Reading the interface between a minibinder and a bacterial regulator

A tryptophan sits in a loop at one edge of the target site, beside helices that mix hydrophobic, polar and acidic side chains. The target is a DNA-binding transcriptional regulator from the Pseudomonas syringae group, and the binder is a 76-residue minibinder. Every structure and change in binding described here is computed rather than measured.

Target sequence: MLNAHNVTSLCNLMSELYILLANAVAERWQSEDDLAPFMQSQQRLQASFEQQDVRMFVEESFNVMRAAYPFANNLYLEETVENLQPSMSRSYFLALEQRKAEMSEYLTLFGDMLAAVLTRDLAQIRVVLTRYCQRSCQLVLSALEAS

Starting binder: KMLTFDDFIEVVDELKDKVEDDEEDQELLEKIKDLLEKNPYASSKELMRFVSKIFKEHGNFSLFFEFLNLLLKKQK

Co-folded model of the target and the binder:
């Protein structure tokens, strides 16, 4: 069980880890095939939003970062994300299920991240993922307060 | 390869053809095209940031995602 301090600390760390992953994709993709998994993730996120399927939305939100692992080629980064992510994904799912309307904001931010990756815009990747993680942290913190 | 100004223009025109019957989307795409044409020396990063902002103001995720998909296909 995470308390408010530990949630904030975890979010701050996860934000930086996700930025490293997204930077690796942005720096190293060369072809349409390299980005196909991320474009497919966008389609699944959009579909889950349209179906109001929070479980599918959350699962895809975290699974898409795993598609970045081959670009980072860093087993320690991968292992660290895998170790920390389950607590975050469970808390995020429970919080988002209470606030389904917020799925559209996260979907917008994912589109912004893809746009930044497509133009290899590392500065924008940091802006977008920092915002994404701040919003998800606020969501989780508000759910902890209500319990 | 890098995305170019011409790639952005081509994708906007392709989208306009796809949404011929939607006045809101046509107006949005025309606004985007006007912005691109006013910034012919902007970098692809700057152009994308401008375009993304306009799409967000409209709120049409499906059109934005189609725009990105078509831009990706311009990469050779």
């Amino acid at each position: 069980m995470l308390n408010a301090h530990n949630v904030t600390s975890l979010c701050n760390l996860m934000s930086e880890l996700y930025i490293l992953l997204a930077n690796a994709v942005a720096e190293r993709w060369q072809s349409e095939d390299d980005l196909a998994p991320f474009m497919q993730s966008q389609q699944r996120l959009q579909a889950s939003f349209e179906q109001q399927d929070v479980r599918m939305f959350v699962e895809e939100s975290f699974n898409v970062m795993r598609a970045a692992y081959p670009f980072a080629n860093n087993l320690y980064l991968e292992e660290t994300v895998e170790n920390l992510q389950p607590s975050m994904s469970r808390s995020y799912f429970l919080a988002l299920e209470q606030r389904k309307a917020e799925m559209s904001e996260y979907l917008t931010l994912f589109g912004d991240m893809l746009a930044a990756v497509l133009t290899r815009d590392l500065a924008q990747i940091r802006v977008v993922l920092t915002r994404y993680c701040q919003r998800s942290c606020q969501l989780v913190l508000s759910a902890l307060e209500a319990s | 390869k890098m995305l170019t100004f011409d790639d952005f223009i081509e994708v906007v025109d392709e989208l306009k053809d796809k949404v011929e019957d939607d006045e809101e989307d046509q107006e949005l795409l025309e606004k985007i095209k006007d912005l691109l044409e006013k910034n012919p020396y902007a970098s692809s990063k700057e152009l994308m940031r401008f375009v993304s902002k306009i799409f967000k103001e409209h709120g049409n995720f499906s059109l934005f995602f189609e725009f990105l998909n078509l831009l990706l296909k311009k990469q050779k």

Mutations are always in the binder. Each variant is built from and compared with the template, the best design so far, which at first is the starting binder.

1. Binder K45, on helix 3, rests against target D121. Is the K45L variant likely to gain or lose affinity? It is predicted to lose affinity, and the template stays. The binder docks differently, with L45 against target E79. Lysine probably suits the acidic surroundings of D121 better than an uncharged leucine does.

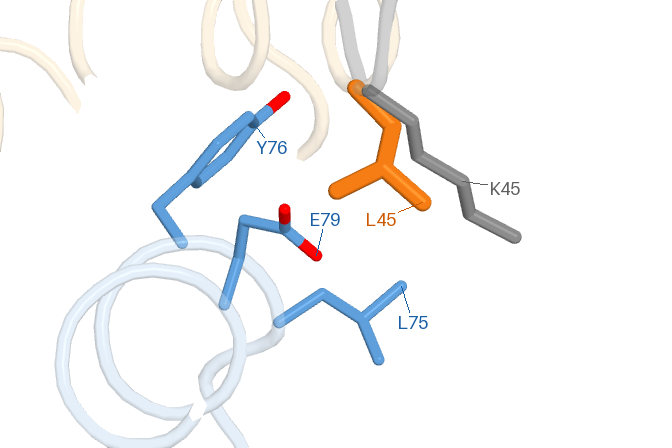
K45L with target L75, Y76 and E79, the old binder laid onto the new pose; the old side chain is gray, the new one orange and target residues blue. These views use one predicted model apiece and draw its polar contacts as dashes; the text goes by what most predictions agree on, which may be fewer bonds.

2. Binder F64, on helix 4, lies over target G111. Would F64M help or hurt the interaction? It hurts badly in the prediction and is dropped. The binder shifts, bringing M64 to target L13 and L84. Glycine leaves an open spot on a helix surface, which a flat ring may cover better than a flexible chain.

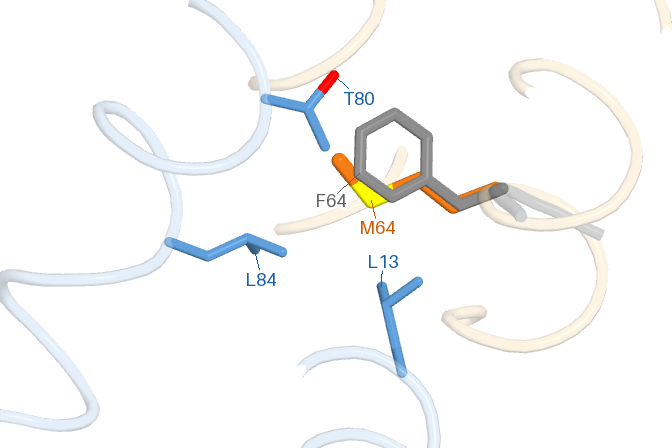
F64M with target L13, T80 and L84, the old binder laid onto the new pose.

3. Binder L68, a turn further along helix 4, meets target A115. Is L68S affinity-enhancing, affinity-reducing or neutral? It is computed to be strongly affinity-reducing, so leucine stays. The variant cannot be placed reliably on the target. A small polar serine presumably leaves a hydrophobic space unfilled.

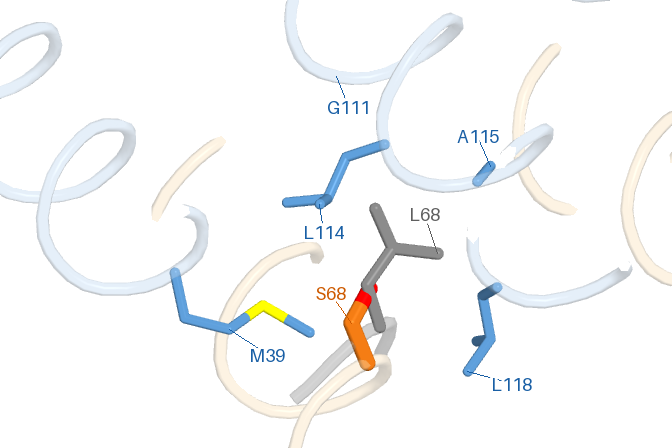
L68S with target M39, G111, L114, A115 and L118.

4. Binder L71, on helix 4, leans on target L118. What is the net effect of L71Q? The prediction is a net loss in binding, and the template is unchanged. Q71 only grazes L118, and binder L3 loses its own contact with that residue. A polar amide may loosen this small cluster of leucines.

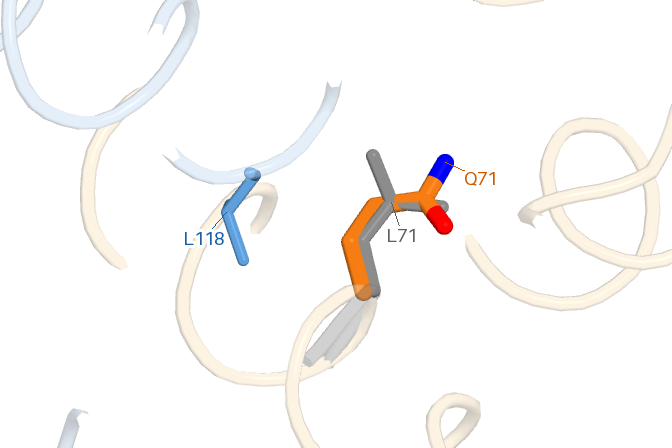
L71Q with target L118.

5. On binder helix 3, M48 touches target A115, L118 and T119, while R49 forms a salt bridge with target D121. On helix 4, L71 touches target L118, and L72 nestles among target W29, E32, L35, M39 and L118. Is M48Y/R49M/L71M/L72I likely to gain or lose affinity? A large loss is predicted, and none of it is kept. In a different pose, Y48 meets target Y76 and E79 and hydrogen-bonds to T80. M49 has no lasting partner, M71 meets target Y76, and I72 brushes target L20 and N74. Losing the salt bridge while reshaping the hydrophobic face may be too much, but no single mutation can be blamed.

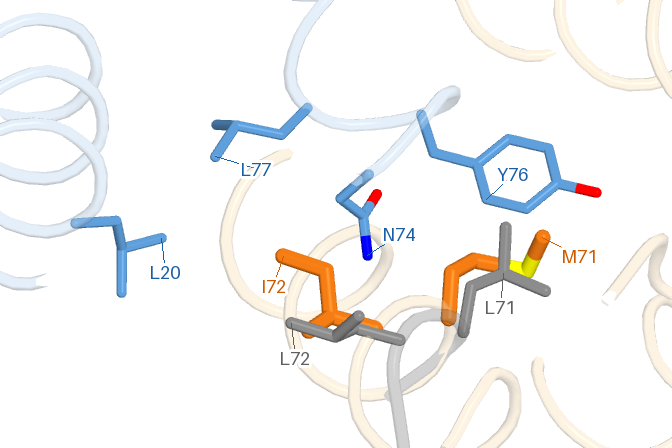
L71M/L72I with target L20, N74, Y76 and L77, the old binder laid onto the new pose.

6. Binder L72 reaches from target W29 across to L118. Would L72I alone help or hurt? It is expected to hurt, so leucine stays. I72 keeps target E32, L35, M39 and L118 but misses W29, and binder M48 slips off target L118. Isoleucine has the same atoms as leucine but branches nearer the backbone, so shape seems to matter here.

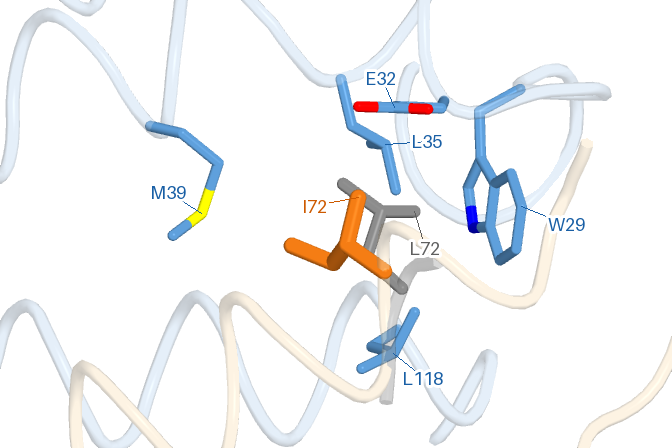
L72I with target W29, E32, L35, M39 and L118.

7. Binder M2, in the N-terminal loop, makes no lasting contact with the target. Does M2T enhance affinity, reduce it or leave it alone? It is predicted to enhance affinity, and this variant becomes the template. T2 has no stable partner either, but binder F65 trades target L107 and G111 for M39 and Q43. The contacts do not explain how the mutation brings this gain about.

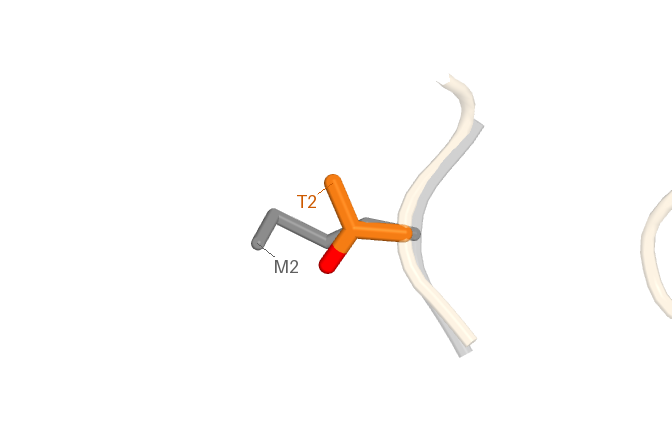
M2T, with no target residue near enough to draw.

8. Binder E24, on helix 2, also lacks a regular partner on the target. What is the net effect of reversing its charge with E24K? Essentially no net effect on binding is computed, and the template keeps E24. K24 likewise stays out of the interface, which probably explains why its charge matters little.

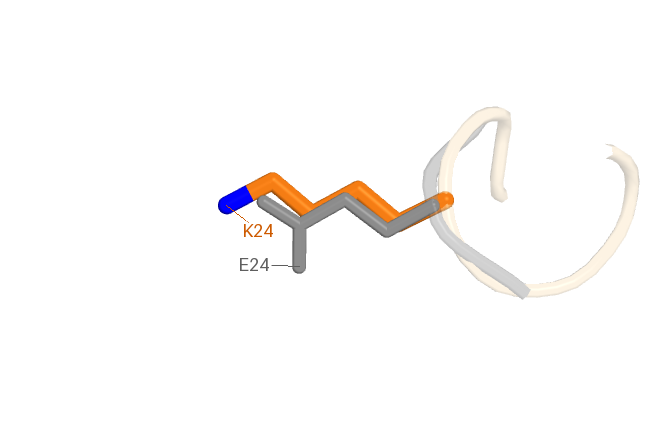
E24K, with no target residue near enough to draw.

9. In the template, binder L68 touches target A115 and L118. Is L68F likely to gain or lose affinity? It is predicted to lose a great deal and is discarded. No dependable binding pose emerges. Taken with L68S, this suggests a snug hydrophobic space that serine underfills and a phenyl ring crowds.

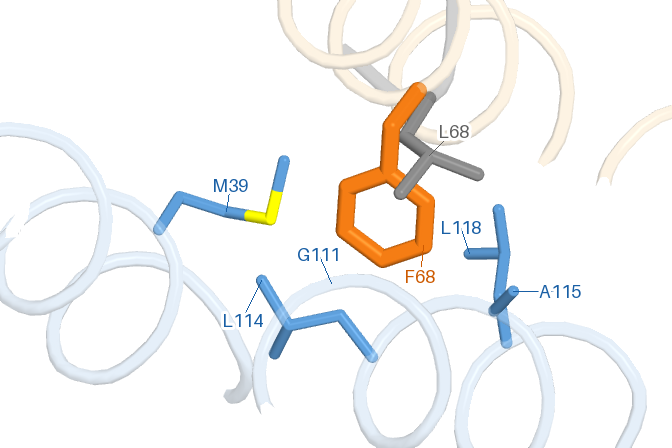
L68F with target M39, G111, L114, A115 and L118, the variant laid onto the earlier design's pose.

10. Binder F61, on helix 4, lies against target S104, L107 and T108. Would F61W help or hurt? It hurts the modelled interaction, and the template stands. W61 only skims T108, while binder F65 swings from target M39 and Q43 back to L107 and G111. The larger indole may fit poorly and nudge the helix.

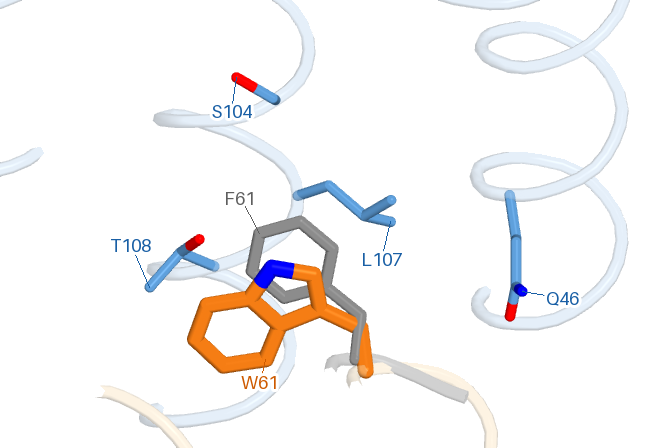
F61W with target Q46, S104, L107 and T108.

11. Binder Q75, in the C-terminal loop, rests on target W29. Is Q75N affinity-enhancing, affinity-reducing or neutral? It is predicted to be about neutral and is not carried forward. N75 still reaches W29, so the shorter amide apparently does the same job. Binder K56 is no longer close to the like-charged target R131, with no evident benefit.

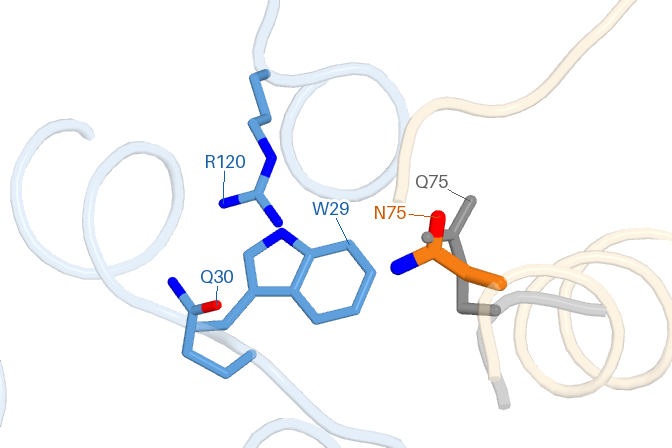
Q75N with target W29, Q30 and R120.

12. On binder helix 3, K45 touches target D121, while K56 touches target T108, forms a salt bridge with D112 and lies near R131. On helix 4, F64 covers target G111, and F65 meets target M39, Q42 and Q43. What is the net effect of K45E/K56R/F64P/F65L? A large net loss in binding is computed, and the variant is set aside. The binder relocates: E45 meets target L75, R56 hydrogen-bonds to the backbone of target N83, P64 meets target L13, and L65 meets target L13 and E16. In the old pose, glutamate could repel D121 and proline could distort helix 4, though these effects cannot be separated.

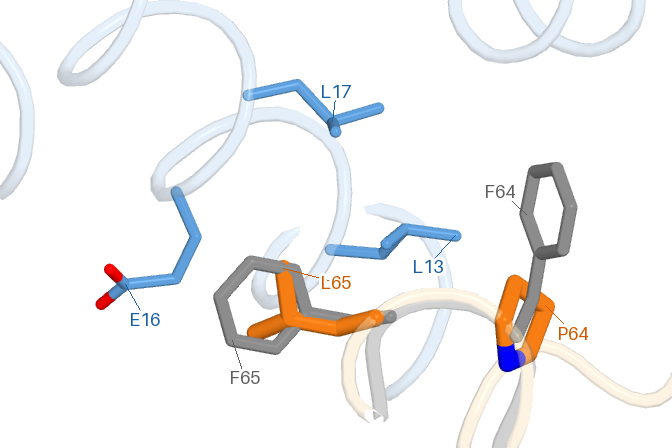
F64P/F65L with target L13, E16 and L17, the old binder laid onto the new pose.

13. The ring of binder F65 spans target M39, Q42 and Q43. Is F65M likely to gain or lose affinity? Likely neither: predicted affinity roughly holds, and the template keeps F65. M65 retains only Q42, while binder F61 picks up target Q42 and G111 and leaves S104. This neighbor may make up for what methionine gives away.

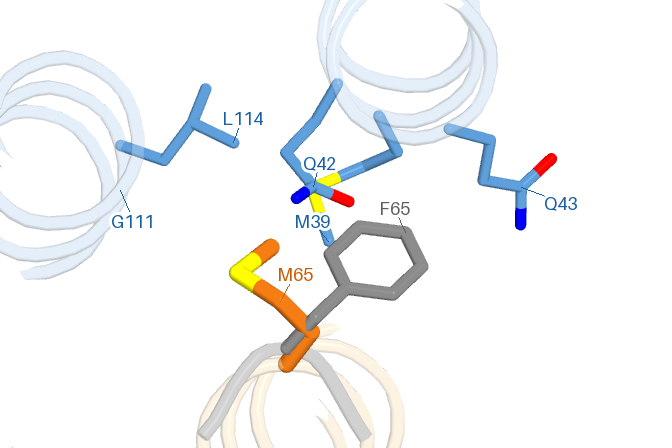
F65M with target M39, Q42, Q43, G111 and L114.

14. Binder K16 and V19, on helix 1, have no stable target contacts. Binder F61 touches target S104, L107 and T108, and binder F65 touches target M39, Q42 and Q43. Would K16M/V19T/F61Q/F65Q help or hurt? Neither, really, according to the prediction, so the template stays. M16 and T19 remain outside the interface, and Q61 lightly brushes target Q46, L107 and T108. Q65 rests on target Q42 and hydrogen-bonds to Q46. On this glutamine-rich patch, a polar contact may offset lost aromatic packing.

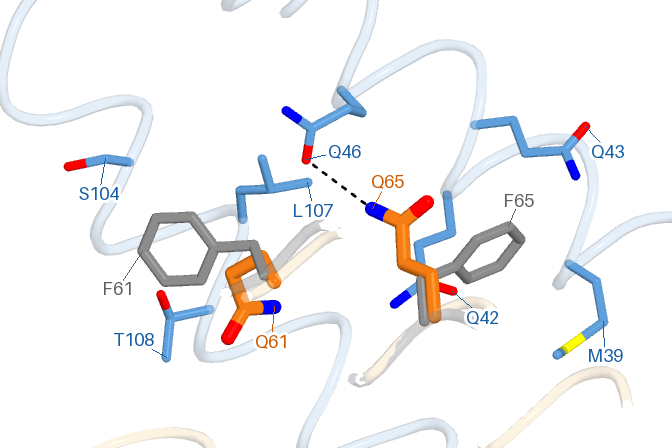
F61Q/F65Q with target M39, Q42, Q43, Q46, S104, L107 and T108.

15. Binder L3, in the N-terminal loop, touches target L118. Is L3F affinity-enhancing, affinity-reducing or neutral? It is computed to be affinity-enhancing and joins M2T in the template. F3 reaches target W29 as well as L118. Binder Q75 gains a hydrogen bond to the backbone of target Q30, while binder L71 leaves target L118. The larger ring probably helps by bridging the tryptophan loop and the neighboring helix.

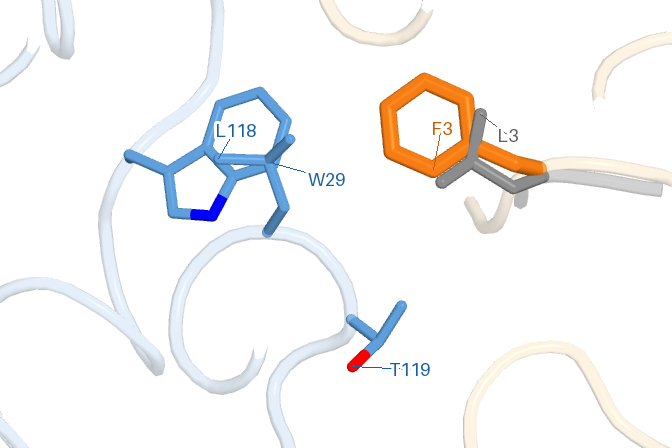
L3F with target W29, L118 and T119.

16. Binder K31, on helix 2, has no regular target partner. On helix 4, F61 now touches target Q46, F49 and L107, and S62 grazes target Q46. Binder Q75 rests on target W29 and bonds to the Q30 backbone. What is the net effect of K31E/F61Q/S62P/Q75F? A net gain in binding is predicted, and the variant becomes the template. E31 stays out of contact, Q61 keeps target L107, and P62 settles against target Q46. F75 gives up the hydrogen bond but lies along target W29, Q30 and S31. Broader coverage of that loop and closer packing at Q46 are plausible reasons, but no mutation is isolated here.

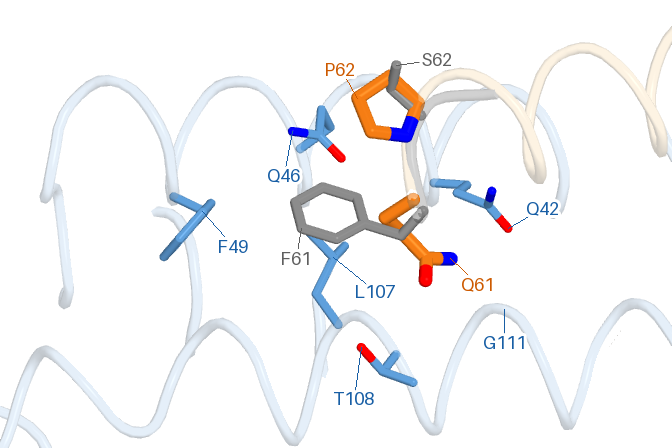
F61Q/S62P with target Q42, Q46, F49, L107, T108 and G111.

The best design overall carries M2T/L3F/K31E/F61Q/S62P/Q75F. It is predicted to bind far better than the starting binder, and its interface is modelled with confidence.

Final binder: KTFTFDDFIEVVDELKDKVEDDEEDQELLEEIKDLLEKNPYASSKELMRFVSKIFKEHGNQPLFFEFLNLLLKKFK

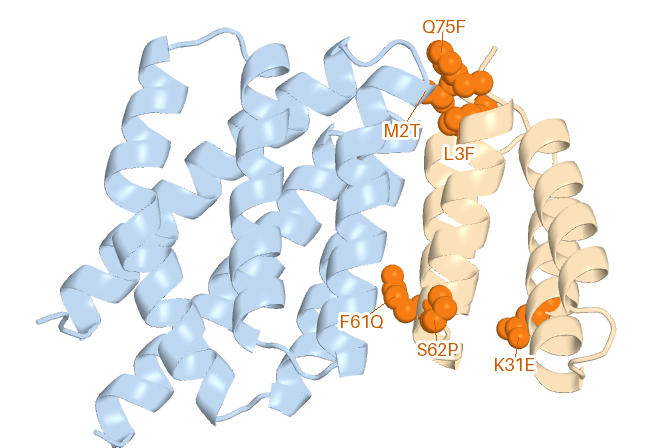
The whole final complex, with the target pale blue, the binder pale orange and side chains that differ from the start as orange spheres.

What does this target want from a binder? The predictions favor a closely fitted hydrophobic face on binder helix 4: phenylalanine at 64 over target G111, leucine at 68 against target A115 and L118, and leucine at 72 among target W29, E32, L35 and M39. Binder M48 extends this face to target A115 and T119. They also favor aromatic rings beside target W29, at binder position 3 and, less certainly, 75. Positive charges on helix 3 complement the target's acids, with binder K45 and R49 at target D121 and binder K56 at target D112.

Binder positions 61 and 65 look more forgiving: both accept glutamine in combined variants, and 65 accepts methionine. Threonine is favored at 2 for unclear reasons, and proline is accommodated at 62. The predictions argue against leucine at 45, tryptophan at 61, methionine at 64, a much smaller or larger side chain at 68, a polar amide at 71 and isoleucine at 72.